Interviewer: The target is a bacterial D-aminoacyl-tRNA deacylase: MKVVIQRVSRASCKVDNEIINAINKGYLLLVGFTEGDNIDNVKQMAQKIANLRIFEDENNKLNLNIMDAQGDILSISQFTLYGDTRKGNRPSFTKALDPAIAERLYYEFNQILNDTYHITTKAGVFGAHMEIELVNDGPVTIILEY

The starting design is a 70-residue minibinder: GSSSLSSGEQREKDAEFERLAERARRLLAEKGRMSPARFKAAAFEIALKVAAVFGDPDTGRRLLEYLLRR

The predicted pose of the binder on its target:
């Protein structure tokens, strides 16, 4: 699975011109699944994201995790993270996981962040056309793949 | 986790479940008066909260599947 993490001062998700969810300080996550993904790499990813130290402490050093910073998560499913453009300018998505399985893993990923790590976790709408607005605060962007 | 709860903690969990069950019933009653996207997002949120209250991801996931089918 692959996750693009953007540290934000605010983020929102719109569908059909309606704001579905929004956060202030925290992370905007773009979450993609590939063939072979299961609960084990979902747990590893959730643990890594929860413990990642990319918020500044009182000395302006990146020593705080999202829980220390009291940040929230807006989690967005994004299968296009597995887009392959090596064969031309039209992306191929043959490595993207089956949507039904990916939706289940997406639920479990959000559930672990919310329940195991006590991070308020809001979701987009799986499979919808979404408009994402965010302010990347830094900027700080981390790409994780497990 | 801890599976042993005091009587006060169990009453609090039961009260939170009743609030979540009422939210799920209202969501179903309002389905025709909201966008499909709003309905799906609300169903997902309720499912996550149910999983949190009971420490049981399977209960939350089954509720989500139920709400999304009907």
């Amino acid at each position: 699975m692959k996750v693009v993490i953007q540290r934000v001062s605010r983020a929102s998700c719109k569908v059909d011109n309606e704001i579905i969810n929004a956060i202030n300080k925290g992370y905007l996550l773009l979450v993609g699944f590939t063939e072979g993904d299961n609960i084990d790499n979902v747990k590893q990813m959730a643990q890594k994201i929860a413990n990642l130290r990319i918020f500044e402490d009182e000395n302006n050093k990146l020593n705080l995790n999202i829980m220390d910073a009291q940040g929230d998560i807006l989690s967005i499913s994004q299968f296009t993270l597995y887009g392959d453009t090596r064969k031309g300018n039209r992306p191929s998505f043959t490595k993207a996981l089956d949507p039904a399985i990916a939706e289940r893993l997406y639920y479990e990923f959000n559930q672990i962040l919310n329940d195991t790590y006590h991070i308020t976790t809001k979701a987009g709408v799986f499979g919808a056309h979404m408009e994402i607005e965010l302010v990347n605060d830094g900027p700080v962007t981390i790409i994780l793949e497990y | 986790g801890s599976s042993s709860l005091s009587s006060g903690e169990q009453r609090e969990k039961d009260a939170e479940f009743e609030r979540l069950a009422e939210r799920a019933r209202r969501l179903l009653a309002e389905k025709g008066r909201m966008s499909p996207a709003r309905f799906k997002a609300a169903a997902f949120e309720i499912a996550l909260k149910v999983a949190a209250v009971f420490g049981d991801p399977d209960t939350g996931r089954r509720l989500l599947e139920y709400l999304l089918r009907r």

Where do they meet?

Designer: Mainly along a target helix, around Tyr107, which the binder's second and third helices cover with Phe44, Leu48, Arg61 and Leu64. Binder Arg38 reaches a target strand at Glu18, and binder Lys40 a target loop at Val125 and Phe126. All structures and outcomes here are computed, with no binding measurements behind them.

Interviewer: Might the variant with arginine 38 to lysine and alanine 47 to glycine bind more poorly?

Designer: Yes, much poorer binding is expected. Binder Arg38 forms a salt bridge with target Glu18 and a hydrogen bond to the Ile19 backbone, while binder Ala47 grazes target Tyr107. The variant cannot be placed reliably. Lysine offers fewer hydrogen bonds and glycine may loosen the second helix, so either could be responsible.

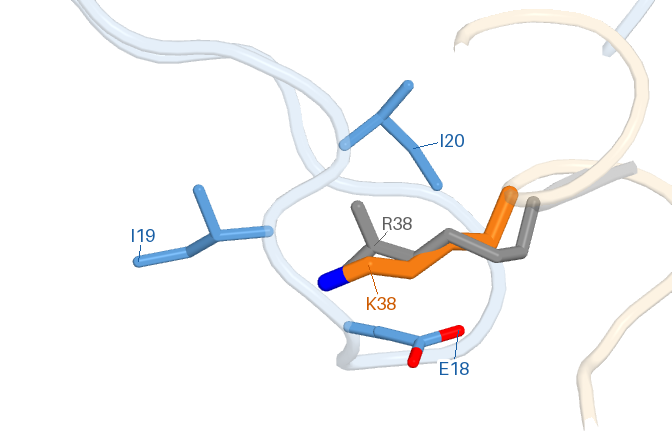
Arginine 38 to lysine near target Glu18 and Ile19, with the old side chain gray, the new one orange and target residues blue. Each close-up shows one of several predicted models, with close polar atoms joined by dashes; a bond that most other predictions lack is treated as absent in the text.

Interviewer: Would lysine 40 to histidine be considered an affinity-maturing change?

Designer: No, it erodes predicted affinity. From the second helix, lysine pairs with target Glu103, rests against Val125 and hydrogen-bonds to the Phe126 backbone. No dependable complex emerges with histidine, which is shorter and mostly neutral, and probably cannot do all those jobs.

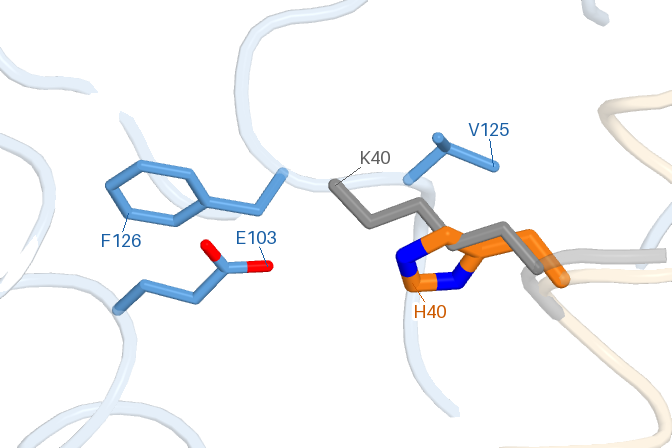
Lysine 40 to histidine, with target Glu103, Val125 and Phe126.

Interviewer: How does binding shift, if at all, with lysine 40 to leucine?

Designer: It shifts sharply downward in the prediction, and the binder's placement becomes uncertain. Leucine might still touch target Val125, but its side chain can form neither the salt bridge nor the hydrogen bond.

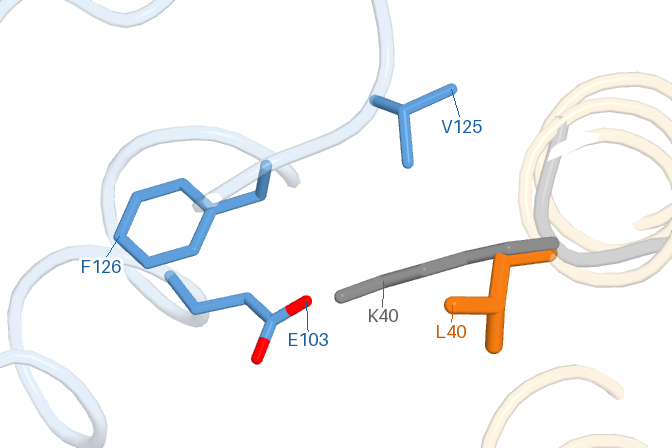
Lysine 40 to leucine, overlaid on the incumbent's pose beside target Glu103, Val125 and Phe126.

Interviewer: Does leucine 48 to phenylalanine weaken the interaction?

Designer: Yes, the modelled interaction weakens greatly. This second-helix leucine nestles against target Tyr107, Asn110 and Gln111. A rigid ring may be too bulky there, though there is no trustworthy structure to confirm it.

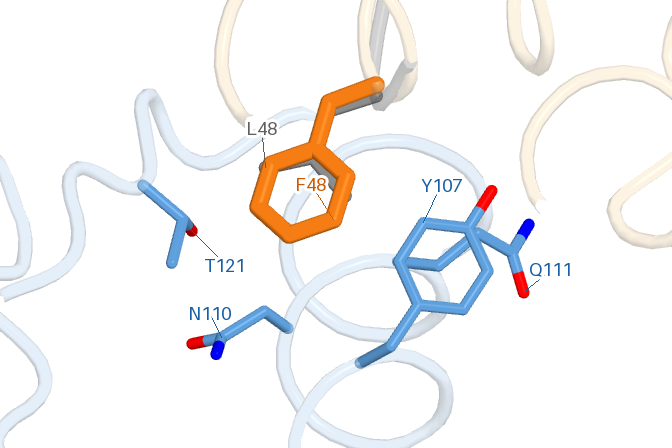
Leucine 48 to phenylalanine, overlaid on the incumbent's pose beside target Tyr107, Asn110 and Gln111.

Interviewer: Might glycine 60 to tyrosine be expected to impair binding?

Designer: Yes, far poorer binding is expected. Binder Gly60, in the third helix, just brushes target Tyr107. The variant has no settled placement; perhaps a large side chain keeps the helices from approaching closely.

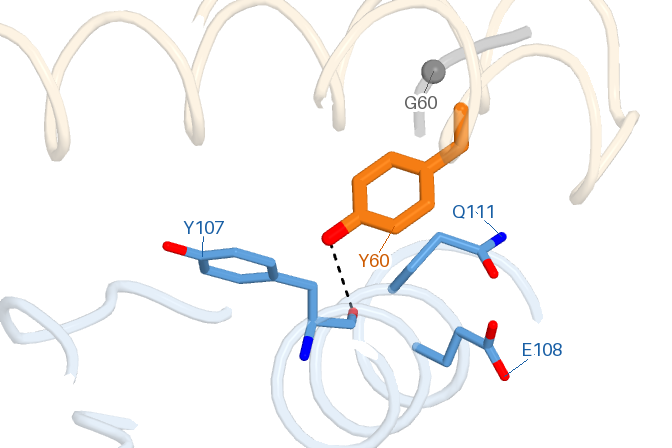
Glycine 60 to tyrosine, with target Tyr107, Glu108 and Gln111.

Interviewer: Would leucine 48 to isoleucine, together with leucine 64 to tyrosine, mature affinity?

Designer: Yes, predicted affinity improves, and this variant becomes the incumbent. Binder Ile48 keeps leucine's contacts and adds target Asn114. On the third helix, position 64 trades packing against target Tyr107 for packing and a hydrogen bond with Glu103, whose carboxylate suits a tyrosine hydroxyl. The backbone of binder Ala47 also gains a hydrogen bond to target Tyr107. Neither mutation can be credited alone.

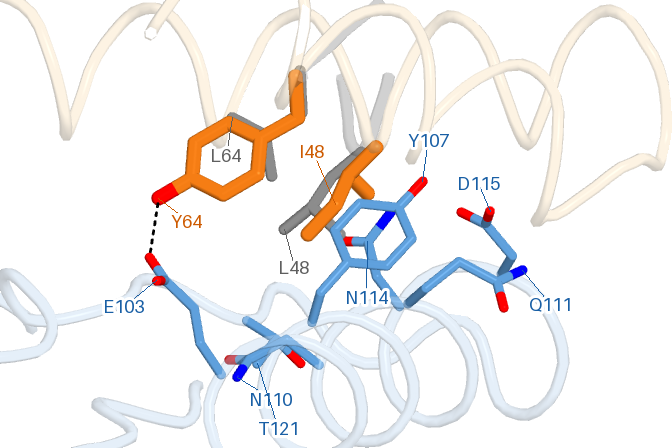
Leucine 48 to isoleucine and leucine 64 to tyrosine, with target residues including Glu103, Tyr107 and Asn114.

Interviewer: Can you tell me how binding shifts with phenylalanine 44 to alanine?

Designer: It is predicted to fall steeply. The ring, on the second helix, lies against target Tyr106, Tyr107, Asn110 and Ala123. A methyl group presumably leaves that largely hydrophobic patch unfilled, and the variant finds no convincing fit.

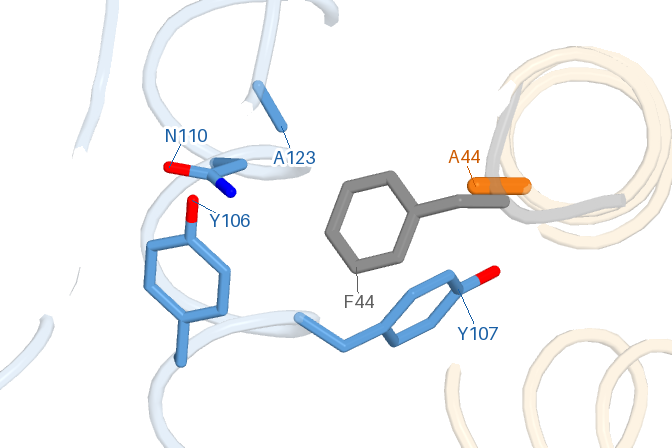
Phenylalanine 44 to alanine, with target Tyr106, Tyr107, Asn110 and Ala123.

Interviewer: Does arginine 61 to histidine weaken the interaction?

Designer: No, the computed interaction tightens greatly, and the mutation is carried forward. Binder Arg61 puts a positive charge beside target Arg104. Histidine keeps the packing against target Arg104 and Tyr107, and the backbone hydrogen bond to Tyr107, probably with less repulsion. Binder Asp58 now forms a salt bridge with target Arg104 and no longer sits close to the like-charged Glu108. Better electrostatics seem to outweigh losing binder Ala47's hydrogen bond and binder Pro57's contact with target Gln111.

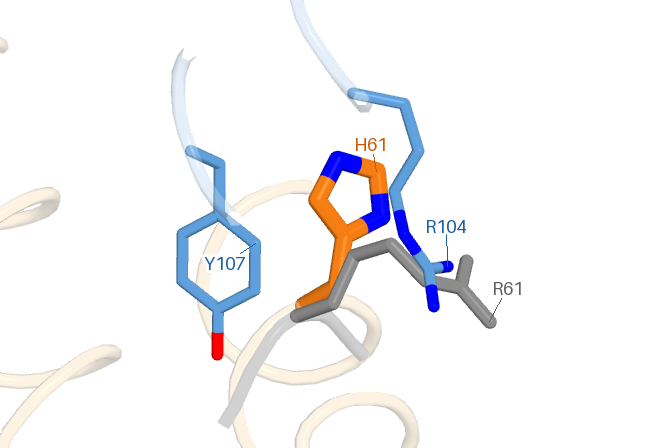
Arginine 61 to histidine, with target Arg104 and Tyr107.

Interviewer: Might the variant with proline 57 to leucine and aspartate 58 to threonine bind more poorly?

Designer: Yes, it is expected to bind far more poorly. In the incumbent's third helix, the Pro57 backbone hydrogen-bonds to target Tyr107, and Asp58 pairs with target Arg104. Threonine lacks the charge, and leucine may alter the backbone's shape. The variant's geometry is too uncertain to apportion blame.

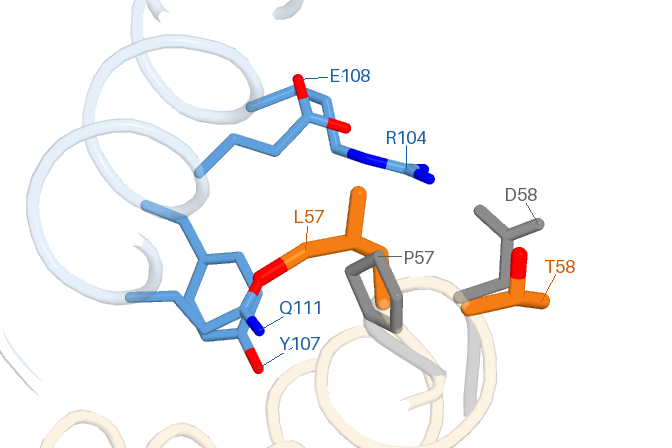
Proline 57 to leucine and aspartate 58 to threonine, near target Arg104 and Tyr107.

Interviewer: Would aspartate 58 to isoleucine count as affinity maturation?

Designer: No, it badly erodes predicted affinity. Isoleucine makes no lasting target contact, so the bridge to target Arg104 goes, as does binder Pro57's hydrogen bond. Binder Ala47 gains packing and a backbone hydrogen bond with target Tyr107, apparently too little to compensate. This suggests the charge pair matters.

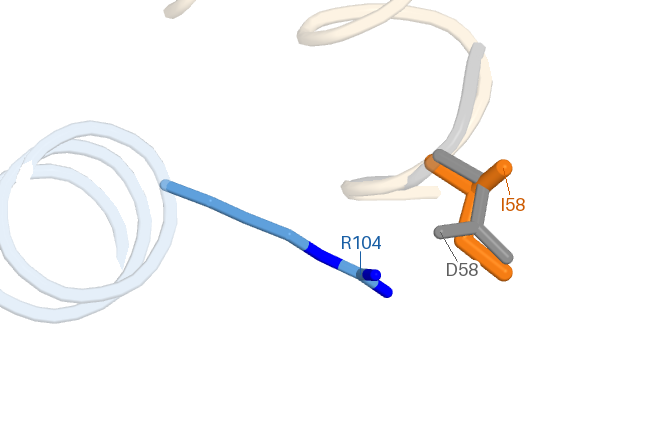
Aspartate 58 to isoleucine, with target Arg104.

Interviewer: Which way, if any, does binding move with histidine 61 to tyrosine?

Designer: Predicted binding moves upward, so Tyr61 joins the incumbent. Like histidine, it leans on target Arg104 and Tyr107 and keeps the backbone hydrogen bond, so the contacts don't explain the gain. A larger aromatic face may sit better against the arginine.

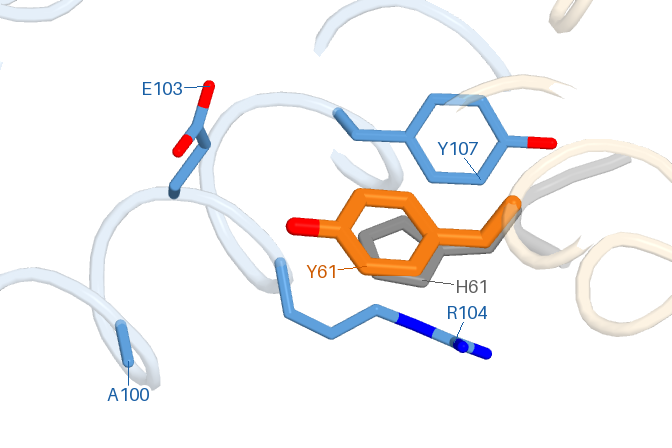
Histidine 61 to tyrosine, with target Ala100, Glu103, Arg104 and Tyr107.

Interviewer: Does combining arginine 38 to lysine with proline 57 to tryptophan weaken the interaction?

Designer: Yes, the modelled interaction is much weaker. In this incumbent, Arg38 touches target Glu18 and Ile20, salt-bridges to Glu18 and hydrogen-bonds to the backbone of Ile19 and Ile20. Lysine retains only the Glu18 packing. Binder Trp57 lies against target Glu108, and that position's hydrogen bond to target Tyr107 disappears. Both losses could contribute.

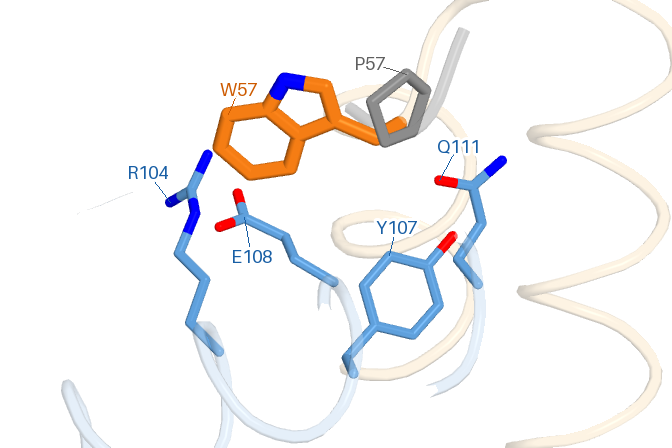
Proline 57 to tryptophan, with target Arg104, Tyr107, Glu108 and Gln111.

Interviewer: Should we expect poorer binding from lysine 40 to leucine plus alanine 41 to leucine?

Designer: Yes, far poorer binding is expected, with no clear docking arrangement. Binder Ala41 only skims target Ile20 and Val125, and leucine might crowd them. But replacing binder Lys40 with leucine is already damaging alone, so position 41's share is unknown.

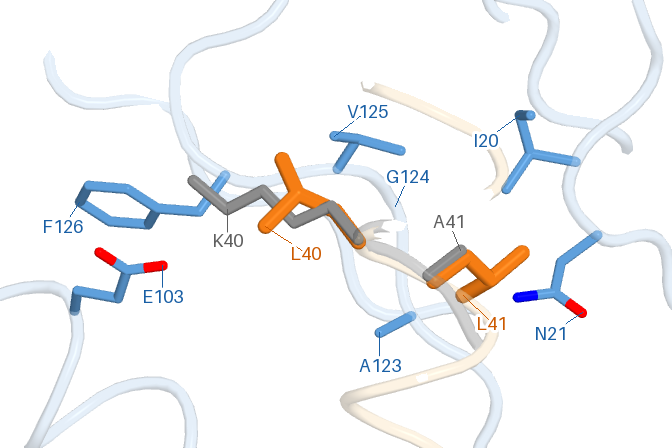
Lysine 40 to leucine and alanine 41 to leucine, overlaid on the incumbent's pose near target Ile20, Glu103 and Val125.

Interviewer: Is arginine 38 to proline an affinity-maturing change?

Designer: No, computed affinity drops heavily, and the binding mode is unresolved. Proline cannot reproduce arginine's polar contacts with the target strand, and it may also distort the binder's second helix.

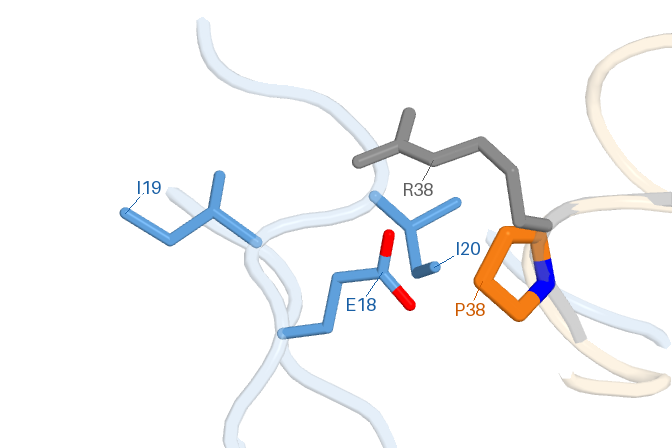
Arginine 38 to proline, overlaid on the incumbent's pose beside target Glu18, Ile19 and Ile20.

Interviewer: How does binding respond to arginine 38 to tyrosine with aspartate 58 to tyrosine?

Designer: The prediction shifts far downward and yields no reliable complex. Neutral rings replace the charged partners of target Glu18 and Arg104. Added bulk probably cannot stand in for those salt bridges, though the mutations' effects aren't separated.

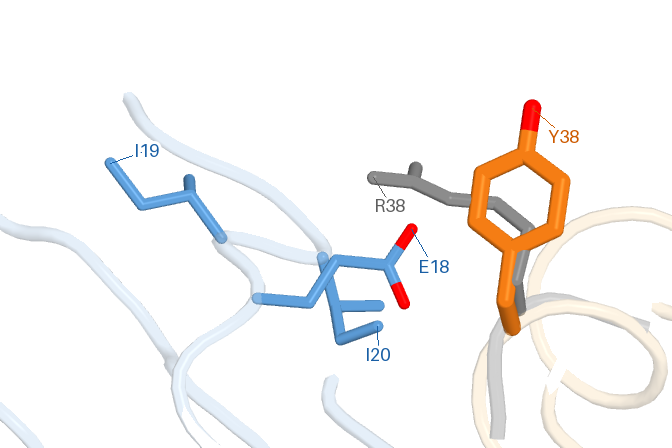
Arginine 38 to tyrosine, overlaid on the incumbent's pose beside target Glu18, Ile19 and Ile20.

Interviewer: Does lysine 40 to glutamate weaken the interaction?

Designer: Yes, it is predicted to weaken it severely. The variant's position is uncertain, but its acid would face target Glu103, likely turning attraction into repulsion. Histidine, leucine and glutamate all fall short here, which points to a need for a long, positive side chain.

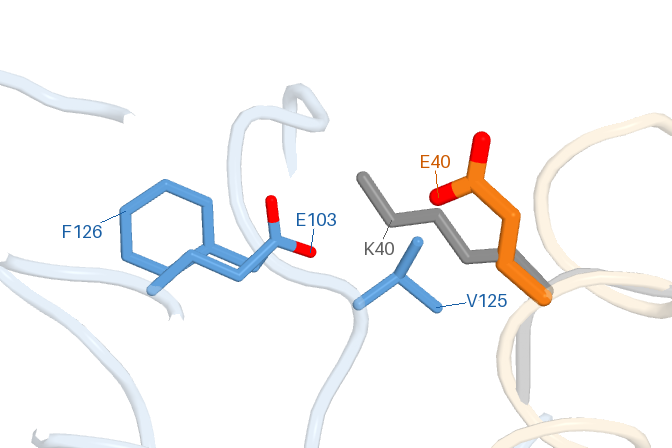
Lysine 40 to glutamate, overlaid on the incumbent's pose beside target Glu103, Val125 and Phe126.

Interviewer: Might the serine 35 to arginine variant bind more poorly?

Designer: No; predicted binding is similar, and the incumbent stays. This binder loop position exchanges a hydrogen bond to target Glu18 for packing against Asp16, while binder Ala37 picks up target Val125. The gains and loss may roughly cancel.

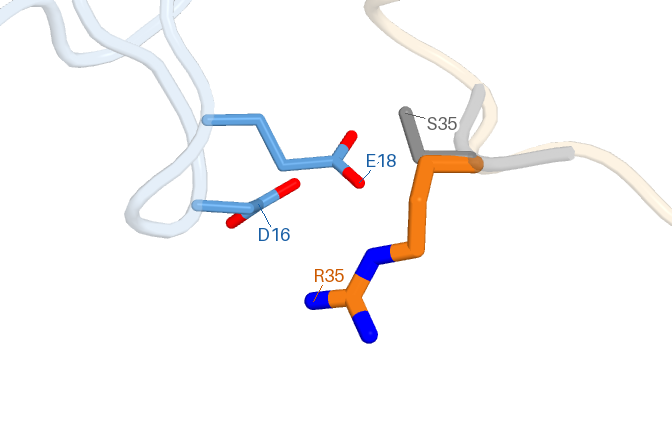
Serine 35 to arginine, with target Asp16 and Glu18.

Interviewer: Which design stands highest overall?

Designer: The one carrying leucine 48 to isoleucine, arginine 61 to tyrosine and leucine 64 to tyrosine. Its interface is modelled with confidence, and it is predicted to bind far better than the start: GSSSLSSGEQREKDAEFERLAERARRLLAEKGRMSPARFKAAAFEIAIKVAAVFGDPDTGYRLYEYLLRR

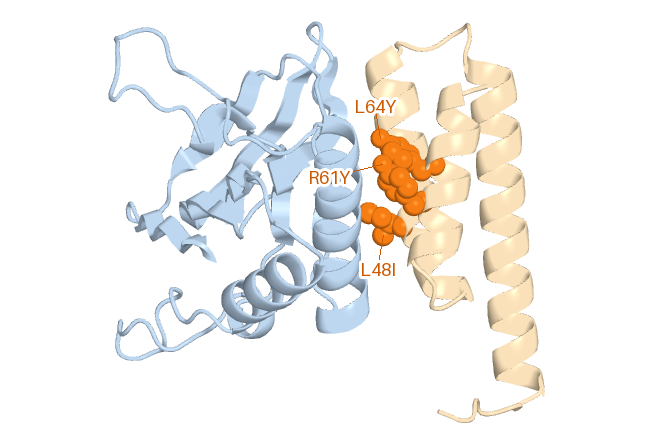
The whole final complex, with the target pale blue, the binder pale orange and side chains that differ from the start as orange spheres.

Interviewer: What does this target want from a binder?

Designer: The predictions favor close packing around target Tyr107, flanked by matched charges. On the binder, that means a large hydrophobic ring at 44, a branched aliphatic side chain at 48, and keeping Gly60 and probably Pro57. They favor binder Arg38 for target Glu18 and the adjoining backbone, binder Lys40 for target Glu103 and the nearby loop, and binder Asp58 for target Arg104. A neutral aromatic suits binder position 61, and Tyr64 offers target Glu103 a hydrogen bond, though its benefit is seen only alongside Ile48. They disfavor removing or reversing the binder's paired charges, placing a positive charge beside target Arg104, shrinking Phe44, and putting bulky rings at 48 or 60.